Side-chain substitutions in a nanobody against a phage tail collar protein

The target is a phage tail collar domain-containing protein from Alphaproteobacteria, or possibly one domain of it. The site combines a helical stretch rich in hydrophobic side chains with loops that carry charged and aromatic residues.

Target sequence: MTNAIIRAAALALALGAFPGAPASAQEDYLGKVITVAANFCPRGTLPADGRLLPIAQYTALFSLLGTQYGGDGRTTFSLPDLAGATASANGRALKHCVVGEGIYPSRS

The binder is a 116-residue nanobody (VHH) that starts as: QLQLVESGGGLVQAGGSLRLSCTASGSSYLLGWFRQGPGKEREFVAVISDAAGRIYYVDSVKGRFTISRDNAKNTLYLQMNSLKSEDTAVYYCAAIDGGTSRIDYWGKGTRVTVSS

The predicted pose of the binder on its target:
Amino acid sequence: MTNAIIRAAALALALGAFPGAPASAQEDYLGKVITVAANFCPRGTLPADGRLLPIAQYTALFSLLGTQYGGDGRTTFSLPDLAGATASANGRALKHCVVGEGIYPSRS
Amino acid sequence: QLQLVESGGGLVQAGGSLRLSCTASGSSYLLGWFRQGPGKEREFVAVISDAAGRIYYVDSVKGRFTISRDNAKNTLYLQMNSLKSEDTAVYYCAAIDGGTSRIDYWGKGTRVTVSS
């Protein structure tokens, strides 16, 4: 988000300095939980199944989630486990995924 | 490109204090500190996230270390008090490239040696 604002300095100025935040609906915020009808999580997302992740490889995600869902807080942390929390379609649970590669959110 | 400059390490007596600094250039978020002791894996020490309104410390440093961030200077600090021999390590600053979640840079580290 912050870098997109800096890059927008090269954009045409006819739109009041910025063309409005890019419609980047395709680029989700890091840590967002999405629900998908497919039986797998899309690229850049991780199953919300309580798995442990290494902090050193997912430091940005860890900075948002901490160890509130588990992990040792030294080298690992956990994702939330949402496997049992979904409404089903025809007796099948929808899949929940955590965005693991995405825009680092800013607080206003 | 993100460039990180770490400083503040040195030799200190147990019970003493040090303040580490990490300054980044470019468009980056300074997230936190890691350390690697002799013969050990790199371990998390502290992270700060303005977005989450959260500061996390590894349990072994809670109450002794304080992380802070000066956004105007793009500088991250680690105030280390009541140092113990177990805190001896190379301390690394971690940052992300703005607009992504991937760590692009680790600093070269600054050595902290705590003597008895």

All structures and binding outcomes described here come from a structure prediction model, and none has been measured. Residues are numbered sequentially along each chain, without an antibody numbering scheme.

At the start, binder L31, F34, F44, V47, I96 and I103 cover the helical stretch between target I55 and S63. Binder Y29, L31, S49 and I96 gather around target Y104, and binder E43 forms a salt bridge with target R74. Each mutant carries a substitution in the binder and is compared with the baseline, the best design up to that point.

Per the model, S101G appears to compromise binding. Binder S101 rests against target L30 and hydrogen-bonds to the backbone of target G100 and G102. Glycine removes the side chain and makes the main chain more flexible, which may unsettle this loop. The mutant cannot be placed reliably on the target, so its contacts are unknown.

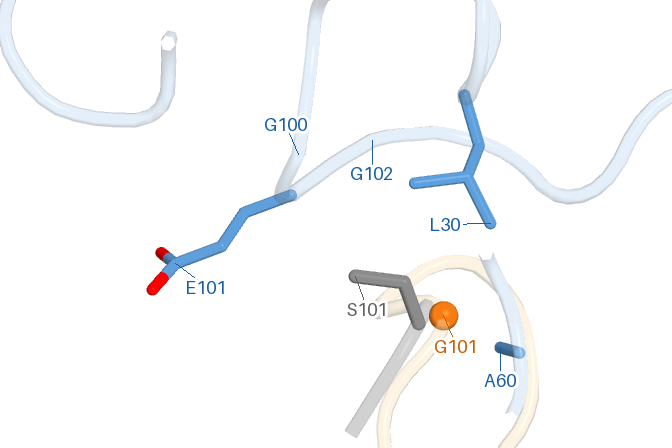
S101G near target L30, G100 and G102, with the old side chain in gray, the new one in orange and target residues in blue. Throughout, dashed lines are the polar contacts of just the one model drawn; only those that persist from model to model count as bonds in the text.

One would expect the S49L mutant to bind far more weakly than the baseline. Binder S49 lies against target S63 and hydrogen-bonds to target Y104. Leucine is larger and has no hydroxyl, so crowding and a lost polar contact are plausible causes, though there is no trustworthy pose to confirm them.

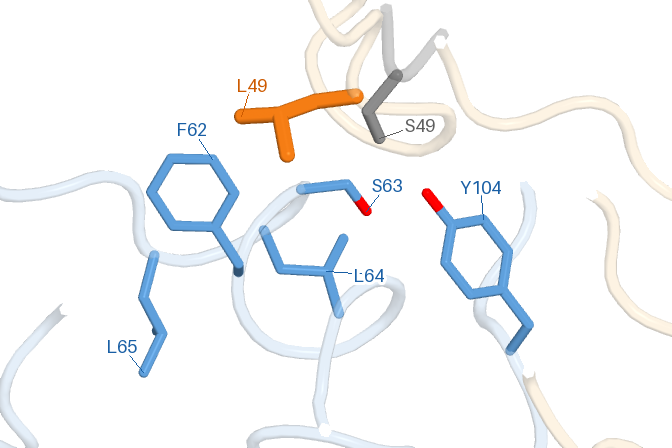
S49L laid onto the earlier design's pose, with target F62, S63, L64, L65 and Y104.

For Y29N, predicted binding is probably indistinguishable from the baseline. The binder's tyrosine leans on target Y104, which asparagine only grazes, while binder S49 gains a hydrogen bond to the backbone of target S63. The ring at position 29 seems dispensable, but a tie leaves the baseline unchanged.

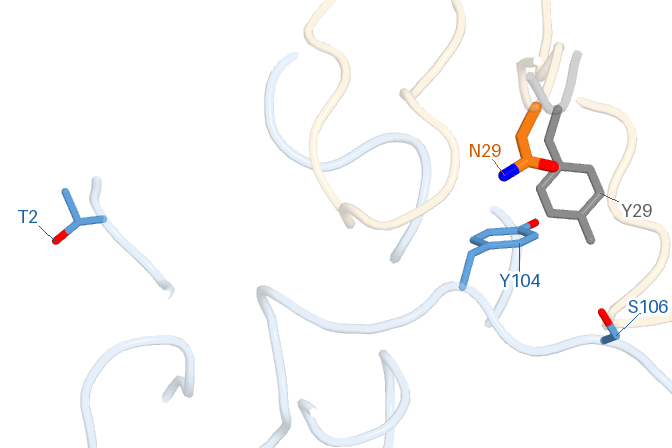
Y29N with target T2, Y104 and S106.

In the prediction, S49Q appears to weaken binding. Serine's contacts with target S63 and Y104 give way to an uncertain pose. Glutamine can still form hydrogen bonds without adding a charge, which might explain why it costs less than leucine, but polarity does not seem to make up for the extra length.

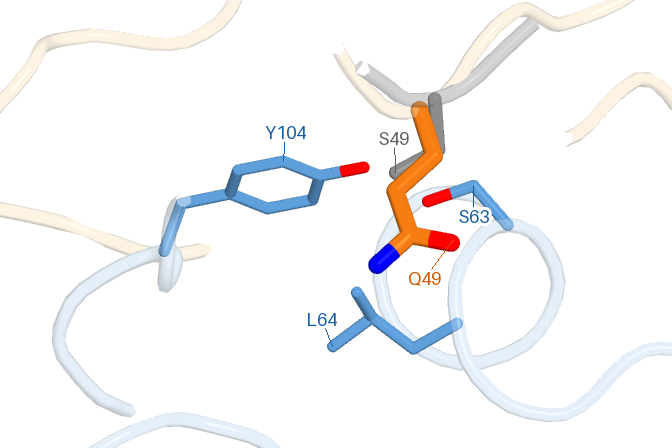
S49Q with target S63, L64 and Y104.

The A52S mutant is expected to bind about as tightly as the baseline. Serine gives up alanine's packing against target L64 but keeps the hydrogen bond to target R107. That bond uses the binder's backbone, so it need not depend on the side chain. Alanine stays.

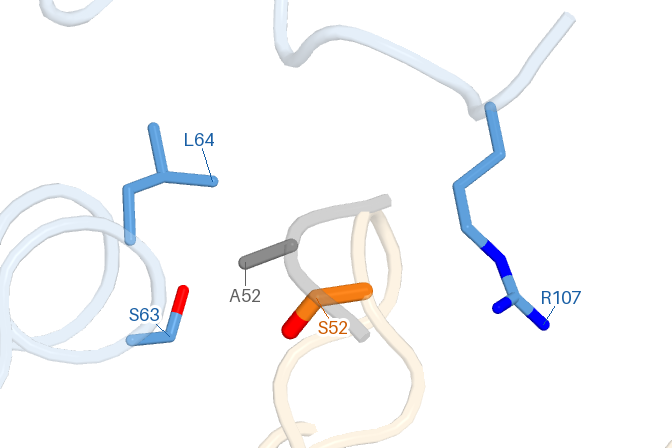
A52S with target S63, L64 and R107.

S27N comes out probably level with the baseline in computed binding. Neither serine nor asparagine makes a lasting contact with the target. Elsewhere, binder S101 loses its hydrogen bond to the backbone of target G100 at no evident cost.

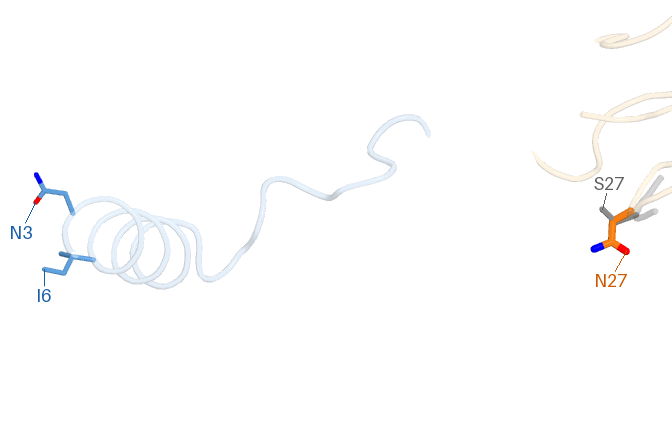
S27N with target N3 and I6.

According to the model, T100I appears to be neutral. Threonine only brushes target G102, and isoleucine finds no steady partner. Binder R102 gains a salt bridge with target E27, and binder S49 and D104 gain hydrogen bonds to the target backbone. However, binder A52 lets go of target R107, and binder S101 of target L30 and G100. These changes may cancel, and T100 is retained.

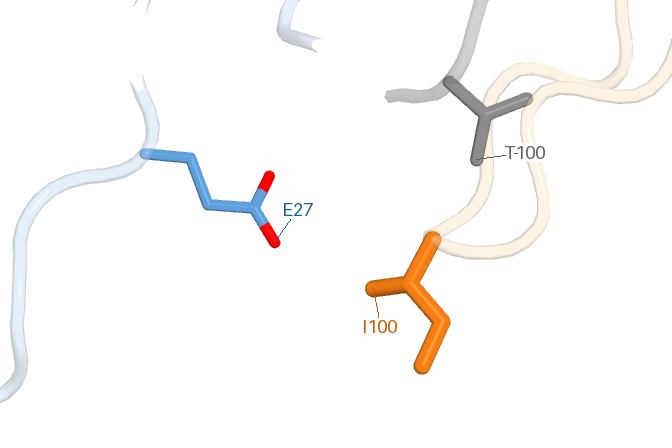
T100I with target E27, the old binder laid onto the new pose.

One would expect Y29R to hold the target about as well as the baseline does. Arginine still lies against target Y104 and adds hydrogen bonds to that residue's backbone and to target S106. The nanobody also shifts, bringing binder L30 onto target A60 and binder E41 onto target T75, while binder L31 leaves target T59 and A60 and binder V47 leaves target S63. Extra hydrogen bonds bring no net advantage here, and the substitution is not kept.

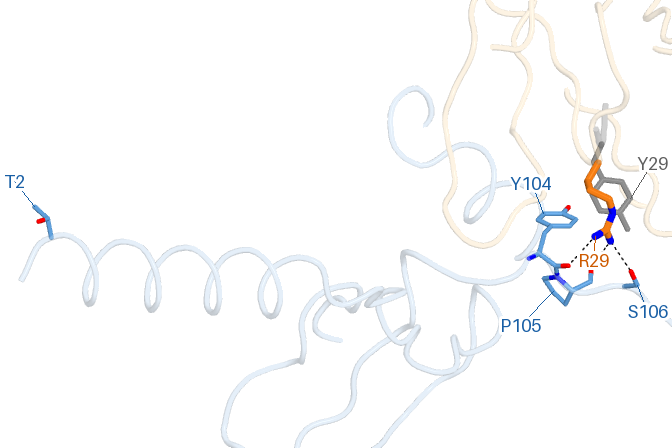
Y29R with target T2, Y104, P105 and S106.

For R54S, the forecast is probably no change from the baseline. In this pose the arginine only skims target L64 and Q68, so little seems to be lost when serine falls out of contact. Binder S49 again picks up a hydrogen bond to the backbone of target S63.

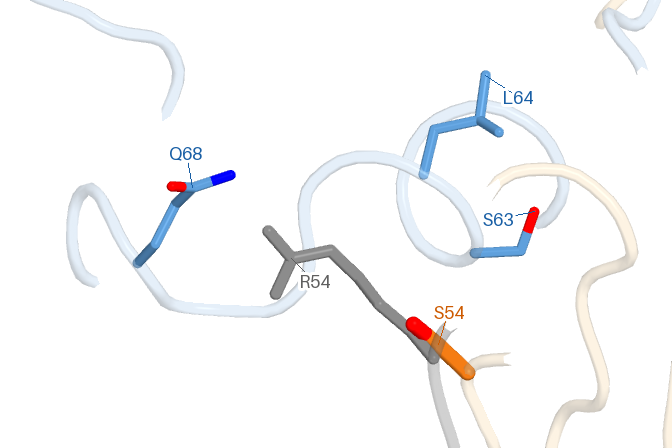
R54S with target S63, L64 and Q68.

Per the model, G53L appears to leave binding unchanged. Glycine has only a glancing contact with target R107, and leucine has no stable one. The pose moves so that binder L30 meets target A60 and Y104 and binder E41 meets target T75. In exchange, binder L31 loses target T59 and A60, and binder F34 also loses target T59. The trade looks even, and glycine stays.

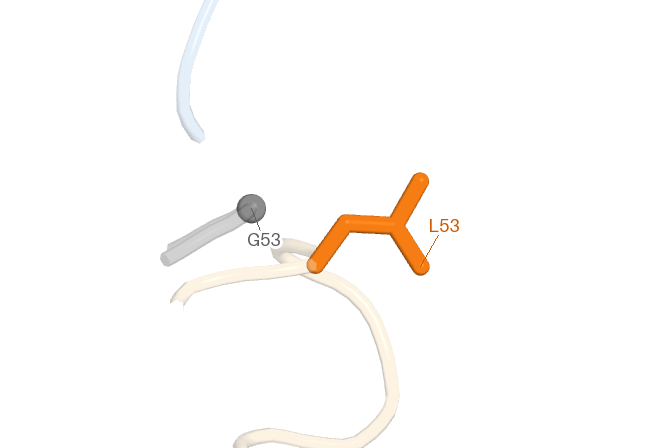
G53L, the old binder laid onto the new pose, with no target residue close enough to draw.

The Y56H mutant is expected to bind roughly as tightly as the baseline. Histidine's smaller ring rests on target G66 as tyrosine's does, suggesting that either can cover this patch of backbone. Binder D104 gains hydrogen bonds to target T59, while binder I103 loses its packing there and binder S101 its bond to target G100. The starting design remains the baseline.

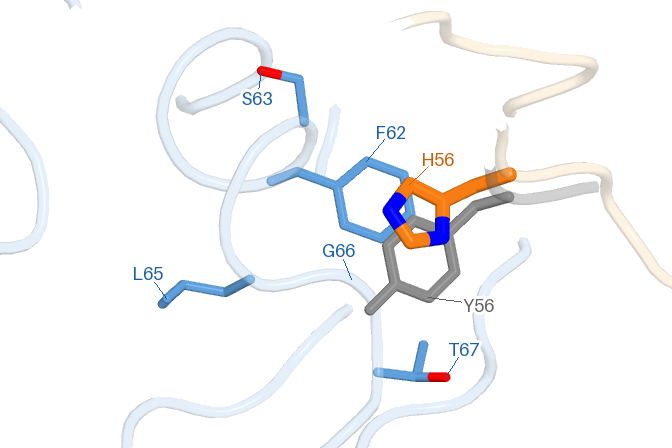
Y56H with target F62, S63, L65, G66 and T67.

With G99R, predicted binding is probably tighter than the baseline. Where glycine has no lasting contact, arginine forms a salt bridge with target E27, and its backbone hydrogen-bonds to that of target G102. The pose shifts, with binder L30 settling on target A60 and Y104 and binder E41 hydrogen-bonding to target T75. Binder L31 leaves target T59 and A60, and binder S49 leaves target S63. Similar shifts accompany the neutral Y29R and G53L, so the arginine's own contacts are the likelier source of the gain. G99R is carried forward in the new baseline.

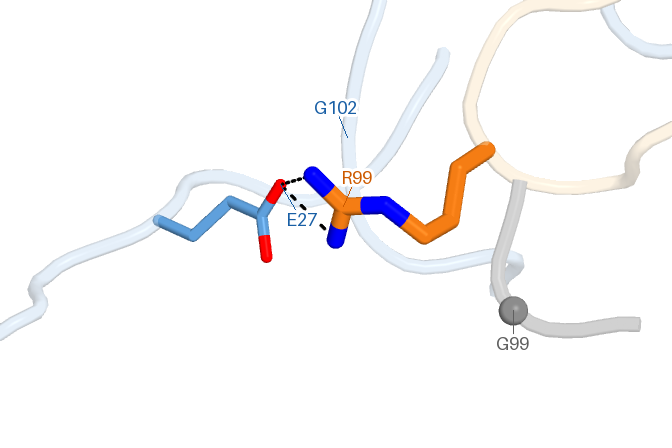
G99R with target E27 and G102, the old binder laid onto the new pose.

In the prediction, R54W appears to compromise binding severely. Binder R54 now lies against target L64, despite the like charge of target R107 nearby, whereas tryptophan only grazes target S63 and L64. The nanobody shifts again: binder L31 replaces binder L30 on target A60 and Y104, and binder E41 loses its bond to target T75. Since serine is tolerated here in the starting design, the bulky, rigid ring may be more of a problem than the missing charge, although the two baselines differ. R54 is retained.

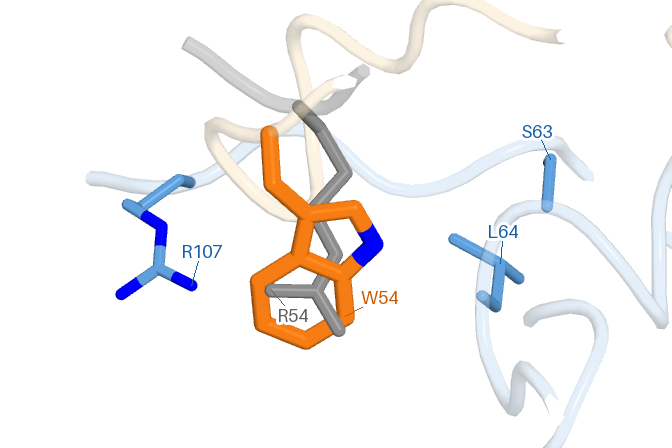
R54W with target S63, L64 and R107, the old binder laid onto the new pose.

One would expect the G98K mutant to bind more tightly than the baseline. Glycine merely brushes target L30, A60, G102 and Y104, while lysine packs against target Y104. Its long hydrocarbon stem and positive tip can both suit an aromatic ring, which may account for the gain. Binder S49 also recovers its hydrogen bond to target Y104, and binder A52 and Y56 settle on target R107 and S63 respectively, though binder E41 loses its bond to target T75. G98K joins G99R in the baseline.

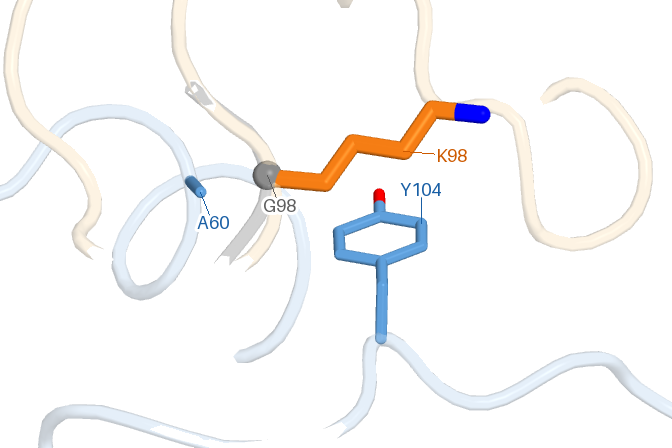
G98K with target A60 and Y104.

For A51D, computed binding is probably tighter than the baseline. Alanine skims target L64, Y104, P105 and R107, and aspartate has no stable partner, so direct contacts do not explain the result. The effect may be indirect, as binder R54 and Y56 gain hydrogen bonds to the backbone of target S63 and T67 respectively. Meanwhile, the contacts that binder S49, A52 and Y56 acquire with G98K disappear. A51D is carried forward.

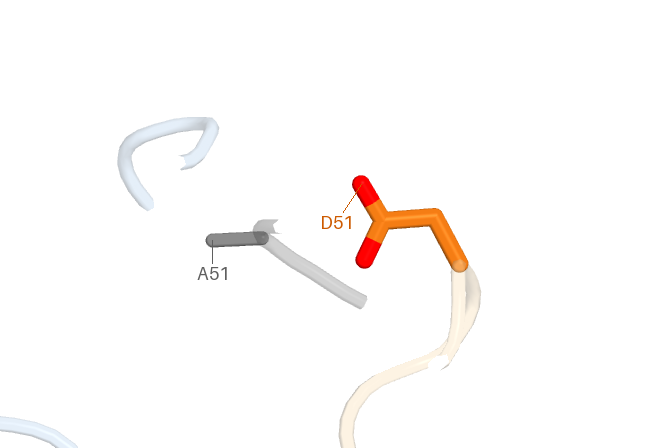
A51D, the old binder laid onto the new pose, with no target residue near enough to show.

According to the model, S49K appears to weaken binding greatly. Serine sits against target Y104 in the baseline, and the lysine mutant has no dependable placement. Hydrophobic, neutral polar and charged replacements all fare worse here, and all are larger than serine, which suggests a lack of room. S49 stays.

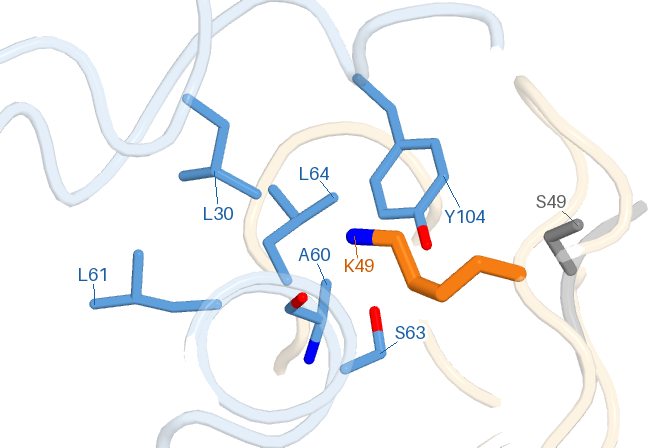
S49K laid onto the earlier design's pose, with target L30, A60, L61, S63, L64 and Y104.

The best design overall is A51D/G98K/G99R, which is predicted to bind far more tightly than the start and has a confidently modelled interface.

Final sequence: QLQLVESGGGLVQAGGSLRLSCTASGSSYLLGWFRQGPGKEREFVAVISDDAGRIYYVDSVKGRFTISRDNAKNTLYLQMNSLKSEDTAVYYCAAIDKRTSRIDYWGKGTRVTVSS

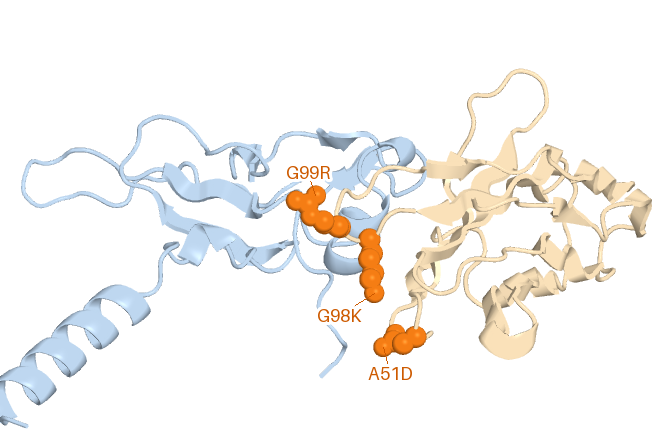
The final complex, with the target in pale blue, the binder in pale orange and the side chains of A51D/G98K/G99R as orange spheres.

Against this target, the predictions favor a hydrophobic face over the helical stretch, supplied by binder L30, F34, F44, V47, I96 and I103, with binder E43, F44 and V58 holding target R74. None of those positions is varied, so their roles are inferred from contacts alone. The mutants point to long, positively charged side chains at binder positions 98 and 99: lysine to lie against target Y104 and arginine to pair with target E27. Aspartate is favored at binder position 51, although it has no steady partner of its own.

The predictions also favor keeping serine at binder position 49, beside target Y104, and at position 101, which in the final design hydrogen-bonds to the backbone of target T59, A60 and L61. Either tyrosine or histidine serves at binder position 56 in the starting design, and the substitutions tried at 27, 29, 52, 53 and 100 make little difference. The changes to avoid in the binder are a larger side chain at 49, tryptophan at 54 and glycine at 101.